The target was peptidase M54 from the TACK group of archaea, or possibly one domain of it. Its binding site spanned a helix, a strand and the adjoining loops, with hydrophobic side chains set among charged and polar ones.

Target sequence: MRRCLRVRIKGNCSEKLISALKIASEVVPELCFFFSDINSEYELIVGKEEPLKGASGLFDIPRKTAYVVELDGKYRLSRAILHEIGHMFGLSHCKNRNCVMNELSCLDDSYPELCHACRSTLREEIARSI

Starting minibinder, 93 residues: MSRDELLQIFKDELDEAVEDFEDFYDDDDDDEDIEEDAEELFVEEIESFLERYFGDPDDEFDSESFEELLHDLAFFVLNSHGFRFDFSPRRKR

Co-folded model of the target and the binder:
């Protein structure tokens, strides 16, 4: 039986969101997204309004919640999802402009990538939380 | 009707079908058999849905990319109901 981090999705069921979640799951297979009314330890909230001053997302480590704006484009949205989840697990911004943890990652409409260092750190942090 | 509205309808119908499916299994059932039966449920629900909203499944005019989305959504719905699958997505076989 595969062990994975369960992340509850709170957002509209849309083609863009489903595609973005699939892409995020391909990049970080340790994440298991699901739709449910059942409370989960980790949550991802997807909304249309920016929660703060030009931000496309936020994270709340004590509440284990990531917030993202439903950006135009499945790749941009998947990058935003992975970026905020990365922050939620303690990753900082990355200088590698191809990495989803780069400060400007959500402006790039291409398939998301994690640099080796960020990928390793994220996998270790997720493993500690399972 | 938009594709997003159709996706929501499919999700609601699949949630109901999965709840009915769950009623047929207990703690003694083999997880591998349950996963195989759940996979067959996917195929049946997707085919039925496409036939209702896009006509005959053999009429391939515009359904291919939408069918892939239905498959992905079904995977996420089964996760919601506690079914677990391998890390490999279904289409990697």
């Amino acid at each position: 039986m595969r062990r994975c981090l369960r992340v509850r999705i709170k957002g509209n069921c849309s083609e863009k969101l489903i595609s973005a979640l699939k892409i995020a799951s391909e990049v970080v297979p340790e994440l298991c997204f699901f739709f449910s009314d059942i409370n989960s330890e980790y949550e991802l909230i997807v909304g249309k309004e920016e929660p703060l001053k030009g931000a496309s997302g936020l994270f709340d480590i004590p509440r284990k919640t990531a917030y993202v704006v439903e950006l135009d484009g499945k790749y941009r949205l998947s990058r935003a999802i992975l970026h905020e989840i990365g922050h939620m697990f303690g990753l900082s911004h990355c200088k590698n402009r191809n990495c989803v943890m780069n400060e400007l990652s959500c402006l790039d409409d291409s398939y998301p990538e994690l640099c080796h260092a960020c990928r390793s750190t994220l996998r270790e942090e997720i493993a500690r939380s399972i | 009707m938009s594709r997003d509205e159709l996706l929501q309808i499919f999700k609601d119908e699949l949630d109901e079908a999965v709840e009915d499916f769950e009623d047929f299994y207990d703690d003694d059932d083999d997880d591998e058999d349950i996963e195989e039966d759940a996979e067959e449920l996917f195929v049946e629900e997707i085919e039925s849905f496409l036939e209702r909203y896009f006509g005959d499944p053999d009429d391939e005019f515009d359904s291919e990319s939408f069918e892939e989305l239905l498959h992905d959504l079904a995977f996420f719905v089964l996760n919601s109901h506690g079914f677990r699958f391998d890390f490999s997505p279904r289409r990697k076989r």

At the start, the binder's third helix laid L69, L73 and F76 across a surface that included target I18, L21, F33 and F35, while N79 and S80 hydrogen-bonded to the target's backbone. The first helix added packing through L7 and K11, and a salt bridge from R3 to target E15. All the structures and outcomes here were computed rather than measured in an experiment.

In round 1, with F76W/F87V in place, the target was predicted to be engaged less well than by the starting design. Binder F76 had nestled among target I18, L21, F33 and F35, whereas F87, in a loop, had no lasting contact. The variant could not be placed reliably, so it is only an inference that tryptophan was too bulky.

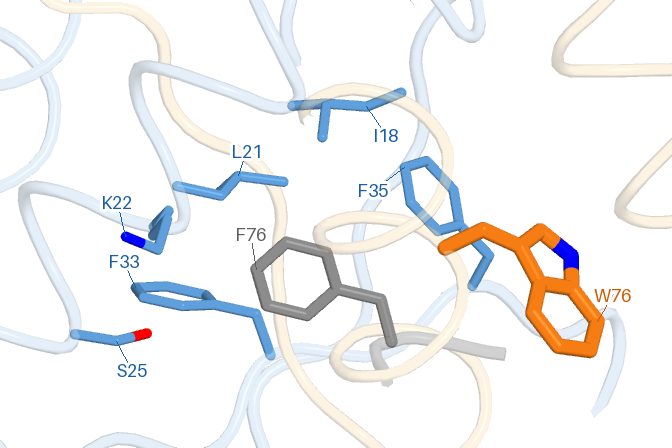
F76W overlaid on the earlier pose, with the old side chain gray, the new one orange, and target residues including I18, L21, F33 and F35 blue. The close-ups each come from a single predicted structure, whose polar contacts are dashed; only those that persist from model to model count as bonds in the text.

Predicted affinity after R3Y/L73R, in round 2, stood below that of the running best, still the starting design. Binder R3 had paired with target E15, and L73 had rested against C13, I18 and F35. No dependable binding position emerged; removing a salt bridge and pushing a charge into a greasy patch could each have hurt.

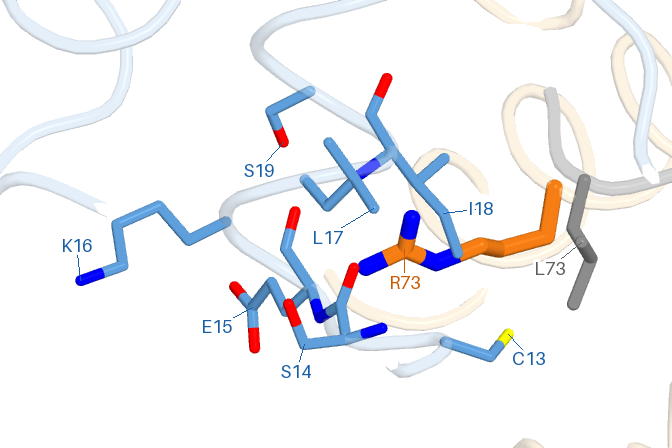
L73R overlaid on the earlier pose, near target C13, E15 and I18.

Round 3 swapped in E45K/F76L, and the design ended up a stronger binder in the prediction. Position 45, in the second helix, had no consistent contact before or after. L76 kept the packing against target I18 and L21 but gave up F33 and F35. A smaller hydrophobic residue may have seated the helix more comfortably, although neither replacement was tested alone. Both were carried forward.

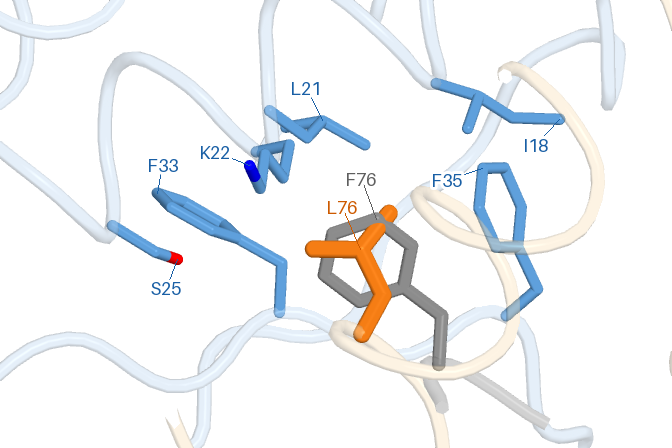
F76L beside target I18, L21, F33 and F35.

When L7N/F75E/H81E was introduced into the running best in round 4, modelled binding was greatly weakened. Binder L7 had touched target E15 and I18, F75 had leaned on K22, and H81 had grazed R6. The variant found no convincing arrangement, plausibly because two hydrophobic packing residues had turned polar together.

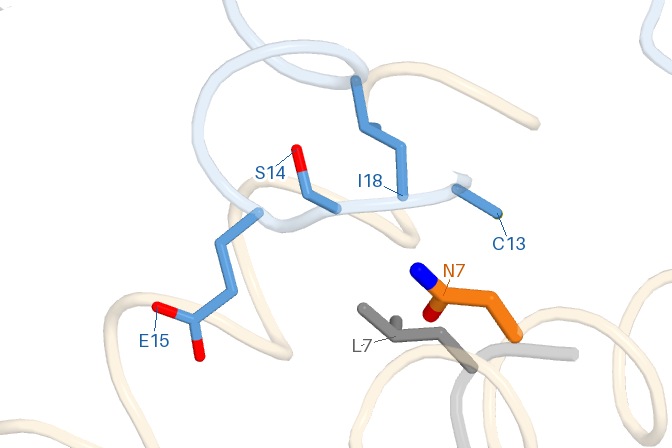
L7N overlaid on the earlier pose, near target C13, S14, E15 and I18.

In round 5, the D72E/L73I variant's computed affinity was lower than that of the running best. Binder D72 had lain against target K22, and L73 against I18. The replacements looked mild, lengthening an acid and moving a branch point, yet the binder's placement became uncertain. This part of the third helix may be sensitive to shape as well as chemistry.

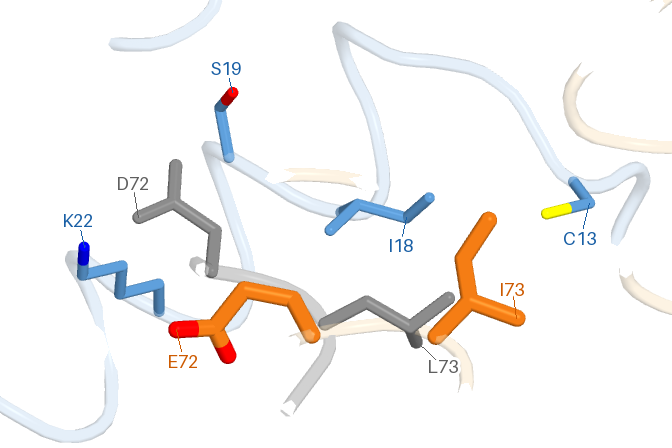
D72E/L73I with target C13, I18, S19 and K22.

With F66K/L73P in place for round 6, predicted engagement of the target was far worse than with the running best. Binder F66 had made no regular contact, while L73 had packed against target I18. Proline lacks the backbone hydrogen a helix needs, so it may have distorted the third helix, though there was no trustworthy complex to confirm this.

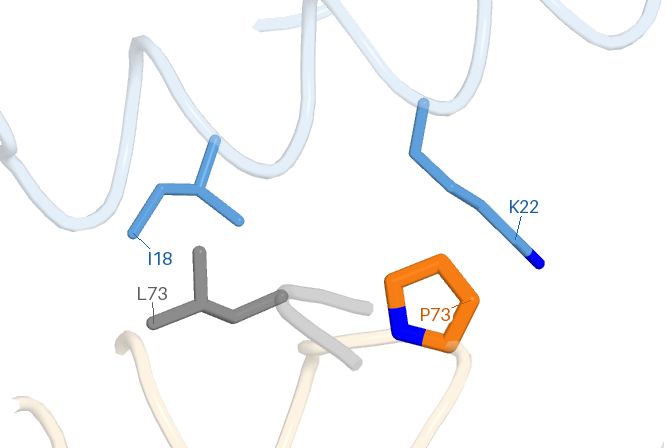
L73P overlaid on the earlier pose, near target I18 and K22.

Computed affinity after round 7's K11F/L69A/S80N stood far above that of the running best. Binder K11 had touched target F35, whereas F11 reached both F34 and F35, giving that aromatic pair an aromatic partner. A69 kept leucine's contact with target E15. S80 had touched target F34 and made a backbone hydrogen bond to R6; N80 packed against C32 and F34 and bonded to the backbone of F33, a natural job for an amide beside a strand.

Elsewhere, binder D4 gained contact with target C13, S65 and N79 gained hydrogen bonds to E15 and R2 respectively, and L76 left I18. No single replacement can take the credit, and all three were kept.

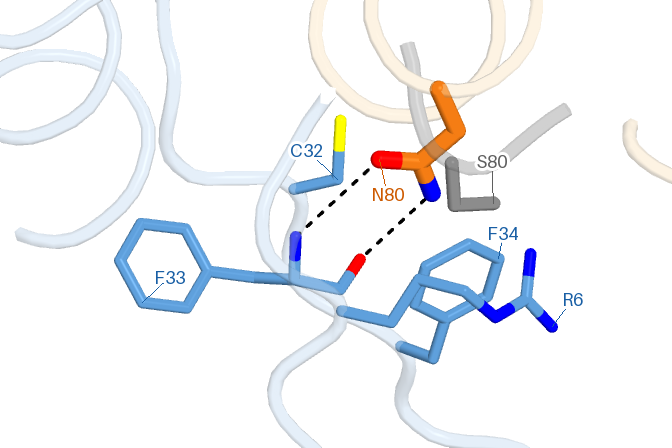
S80N beside target R6, C32, F33 and F34.

Swapping in D72E/H81F in round 8 gave a much weaker predicted binder. By then, binder D72 had a salt bridge to target K22, while H81 only brushed M1. The variant had no reliable placement. D72E had now featured in two losses, suggesting that the shorter acid suited K22 better, although it had a companion each time.

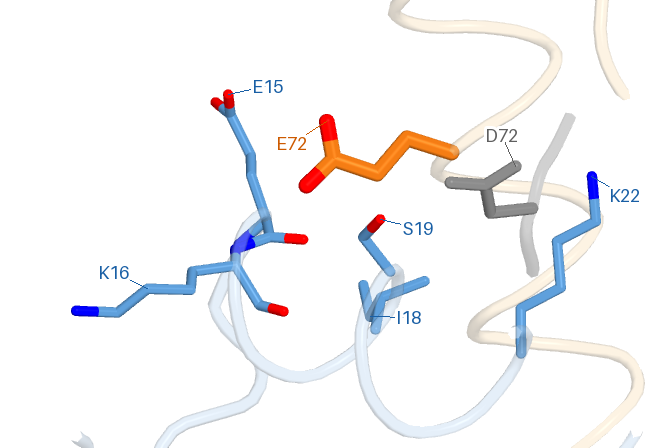
D72E overlaid on the earlier pose, near target I18, S19 and K22.

When round 9 introduced Q8V/N80L, predicted binding was sharply weakened. In the first helix, Q8 had touched target F35, while V8 touched C13. L80 packed against target R6 and F34 but lost asparagine's hydrogen bond to the F33 backbone, which a leucine side chain cannot make. The binder shifted, and its R84 lost a bond to the backbone of target S25. N80 may therefore have helped hold the binder in register.

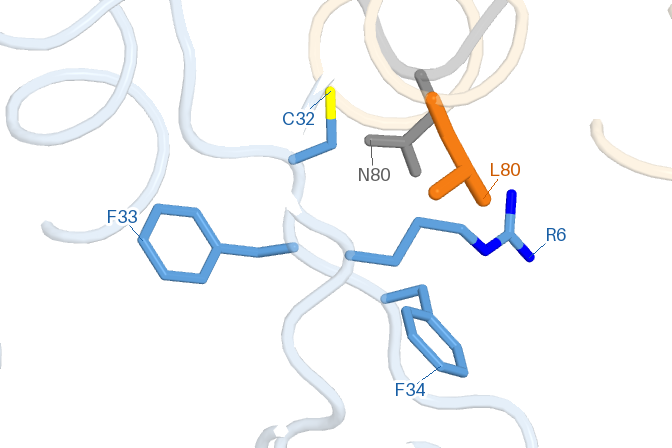
N80L beside target R6, C32, F33 and F34.

In round 10, the R84M/R90Y variant's modelled affinity came out lower than that of the running best. Binder R84 had bonded to the backbone of target S25 and rested on P29. Both loop arginines had also sat near like charges, target R2 and K74 respectively, and neither new residue held a contact. Binder N79 lost its bond to target L31, and D86 its salt bridge to K22. Those losses apparently outweighed any relief from repulsion.

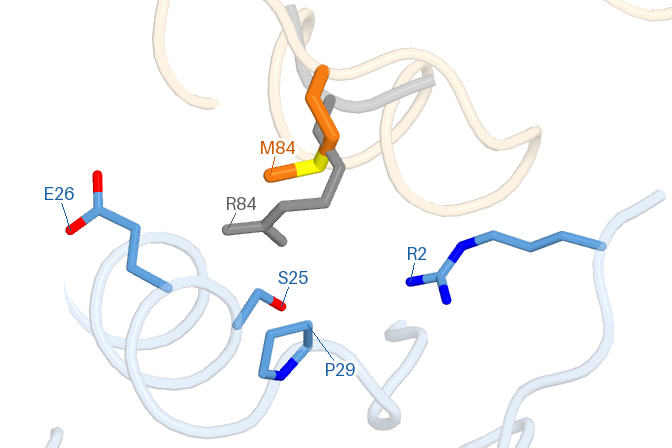
R84M with target R2, S25, E26 and P29.

With D4F/L73V/L76S in place in round 11, the target was predicted to be held far less well than by the running best. Binder D4 had contacted target C13 and S14, L73 had covered I18 and F35, and L76 had met L21 and K22. No credible complex formed. Shrinking both leucines, one to a polar residue, probably eroded the hydrophobic centre, though D4F may have contributed.

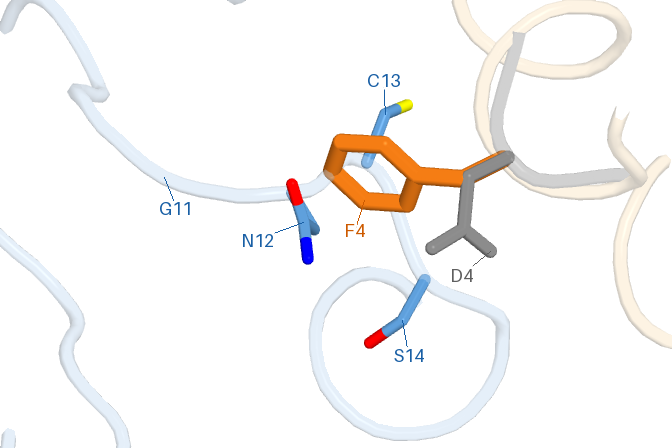
D4F overlaid on the earlier pose, near target G11, N12, C13 and S14.

Expected affinity after E68D/L76F, in round 12, stood far below that of the running best. Binder E68 had no persistent partner, while L76 had sat against target L21 and K22. The variant could not be positioned with confidence. Since it restored the original phenylalanine, the result agreed with round 3 in pointing to leucine as the better fit, again without isolating it.

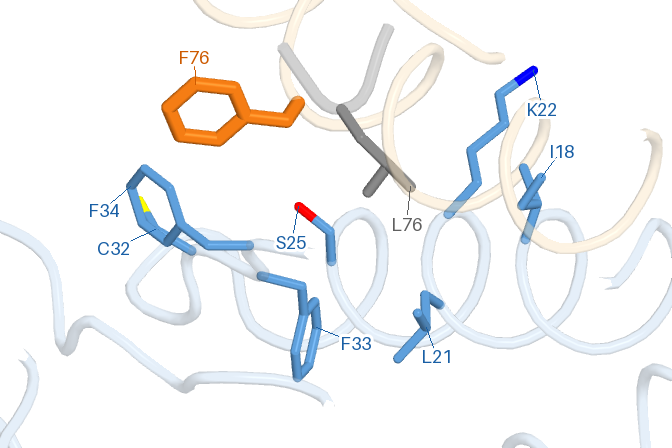
L76F overlaid on the earlier pose, near target I18, L21, K22 and F33.

Round 13 swapped in D4E/Q8V and produced a stronger predicted binder. Binder D4 had packed against target C13 and S14; the longer E4 packed against N12 and C13 and hydrogen-bonded to N12. V8 again traded target F35 for C13, a reasonable neighbour for a small hydrophobic group. Both replacements joined the running best, and the presence of Q8V here made N80L the likelier culprit in round 9.

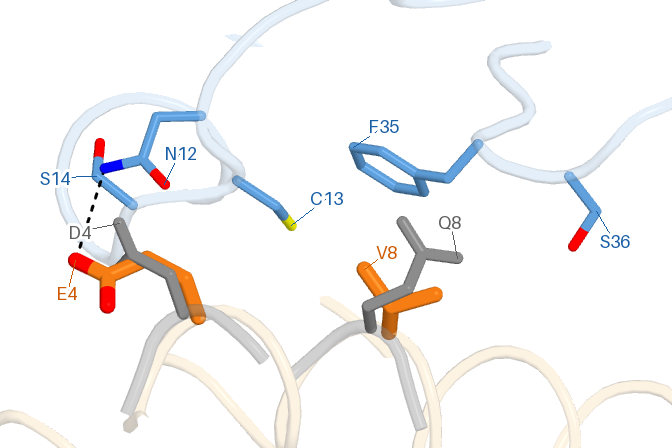
D4E/Q8V with target N12, C13, S14 and F35.

When R3N/D12Q was introduced in round 14, computed binding was left essentially unchanged. Binder R3's salt bridge to target E15 dwindled to a glancing contact, position 12 skimmed S36 either way, and L73 lost touch with F35. The salt bridge thus seemed dispensable, pointing to L73R as the larger problem in round 2. Neither replacement was kept.

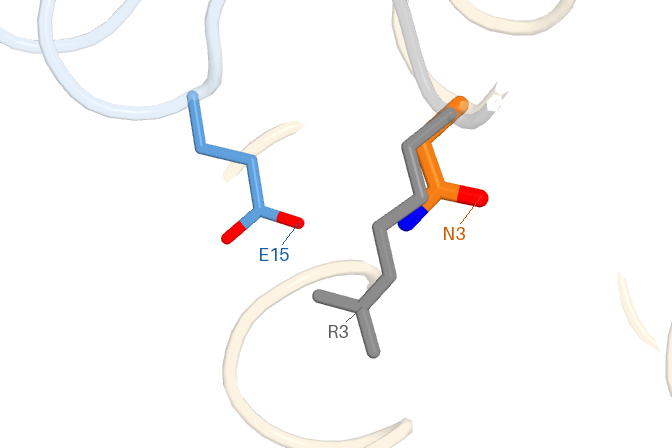
R3N beside target E15.

Round 15's L7Y/H81F/R91V variant had a predicted affinity far lower than that of the running best. Binder L7 had packed against target I18, H81 had scarcely reached R2, and R91, in a loop, had no stable contact. Tyrosine may have crowded I18, but H81F had also appeared in an earlier large loss. Without a dependable pose, the contacts could not settle the cause.

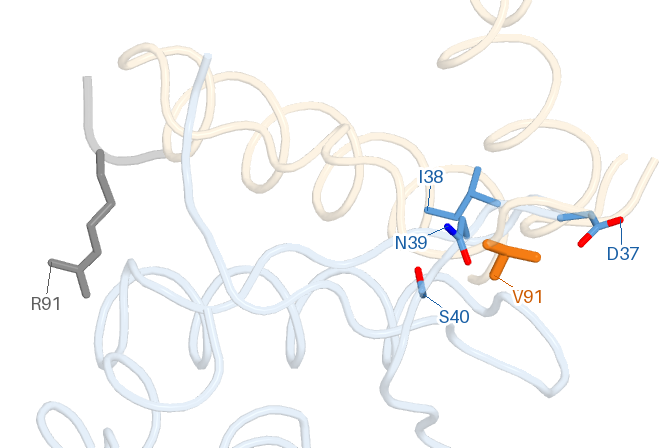
R91V overlaid on the earlier pose, near target D37, I38, N39 and S40.

With Y25K/N79L in place in round 16, modelled engagement was far poorer than with the running best. Binder loop position 25 had no steady partner in either form. N79, however, had hydrogen-bonded to target R2 and S25 and to the backbones of P29 and L31, whereas leucine retained only a bond from its own backbone to R2. Binder N80 gained a backbone bond to R2, but E4, L73 and L76 each lost a contact. The missing amide network is the likeliest explanation.

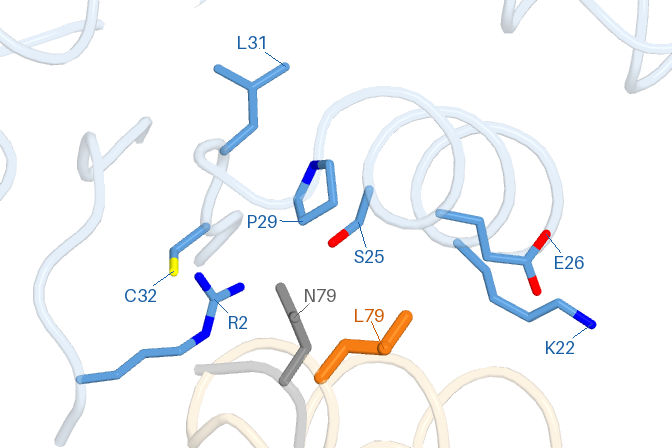
N79L among target R2, S25, P29 and L31.

Predicted affinity after D12H/L76M, in round 17, stood about level with that of the running best, which was retained. Binder position 12 still only grazed target S36. M76 kept leucine's contacts with target L21 and K22 and added F33, while binder L7 lost I18 and N79 lost its bond to S25. A flexible hydrophobic chain seemed an acceptable stand-in for leucine.

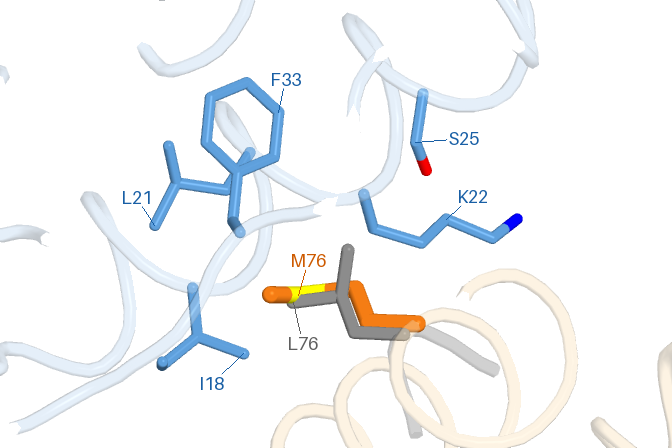
L76M beside target L21, K22 and F33.

Swapping in F66R/A69N in round 18 left a weaker predicted binder. Binder F66's faint contact with target E15 disappeared, while N69 kept alanine's packing against E15 and added a hydrogen bond to its backbone. Elsewhere, binder E4 lost its bond to target N12, and D86 moved away from both its salt-bridge partner K22 and the like-charged E26. The local gain apparently did not cover the wider cost.

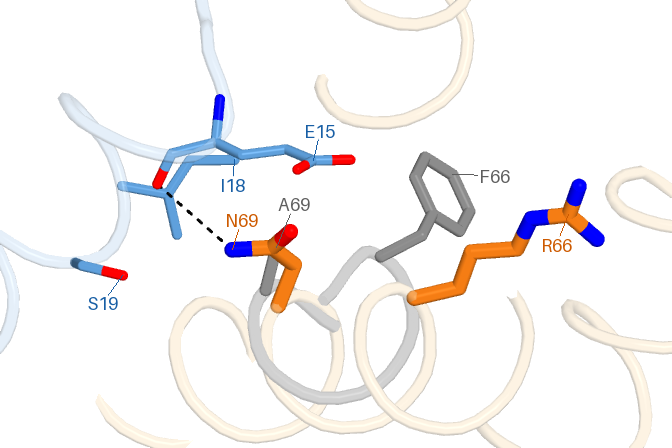
F66R/A69N with target E15, I18 and S19.

The best design overall was the one from round 13, which carried D4E/Q8V/K11F/E45K/L69A/F76L/S80N and was predicted to bind far better than the start.

Final sequence: MSREELLVIFFDELDEAVEDFEDFYDDDDDDEDIEEDAEELFVEKIESFLERYFGDPDDEFDSESFEEALHDLAFLVLNNHGFRFDFSPRRKR

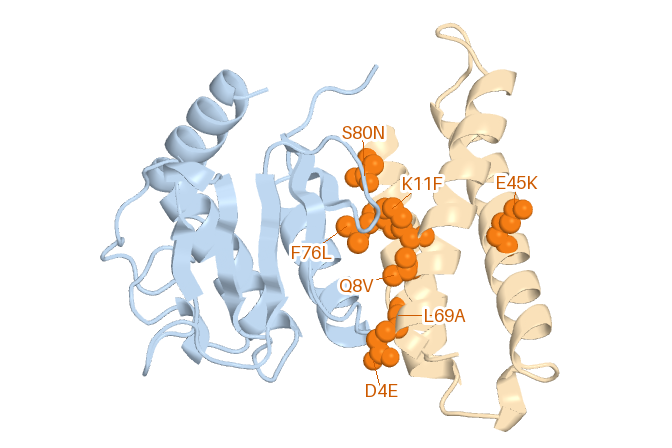
The whole final complex, with the target pale blue, the binder pale orange and the side chains that differ from the start shown as orange spheres.

For this target, the predictions favor a helix that combines hydrophobic packing with precise hydrogen bonds. Binder L73 covers target I18 and F35, leucine or methionine at 76 meets L21 and K22, and F75 and the short acid D72 also engage K22. Asparagines at binder positions 79 and 80 bond to the target's backbone at P29, L31 and F33, supported by the binder's R84 at S25. In the first helix, the favored combination has an aromatic at 11 against target F34 and F35, leucine at 7 against I18, and E4 and V8 by N12 and C13. Alanine suffices at binder position 69, and positions 3 and 12 appear more forgiving.

The predictions argue against leucine at binder positions 79 or 80, aromatics or serine at 76, and charge, proline or beta-branching at 73. They also discourage lengthening D72, removing R84, placing phenylalanine at 81, and making L7 or F75 polar. Because every round combined replacements, these preferences remain inferences about individual positions.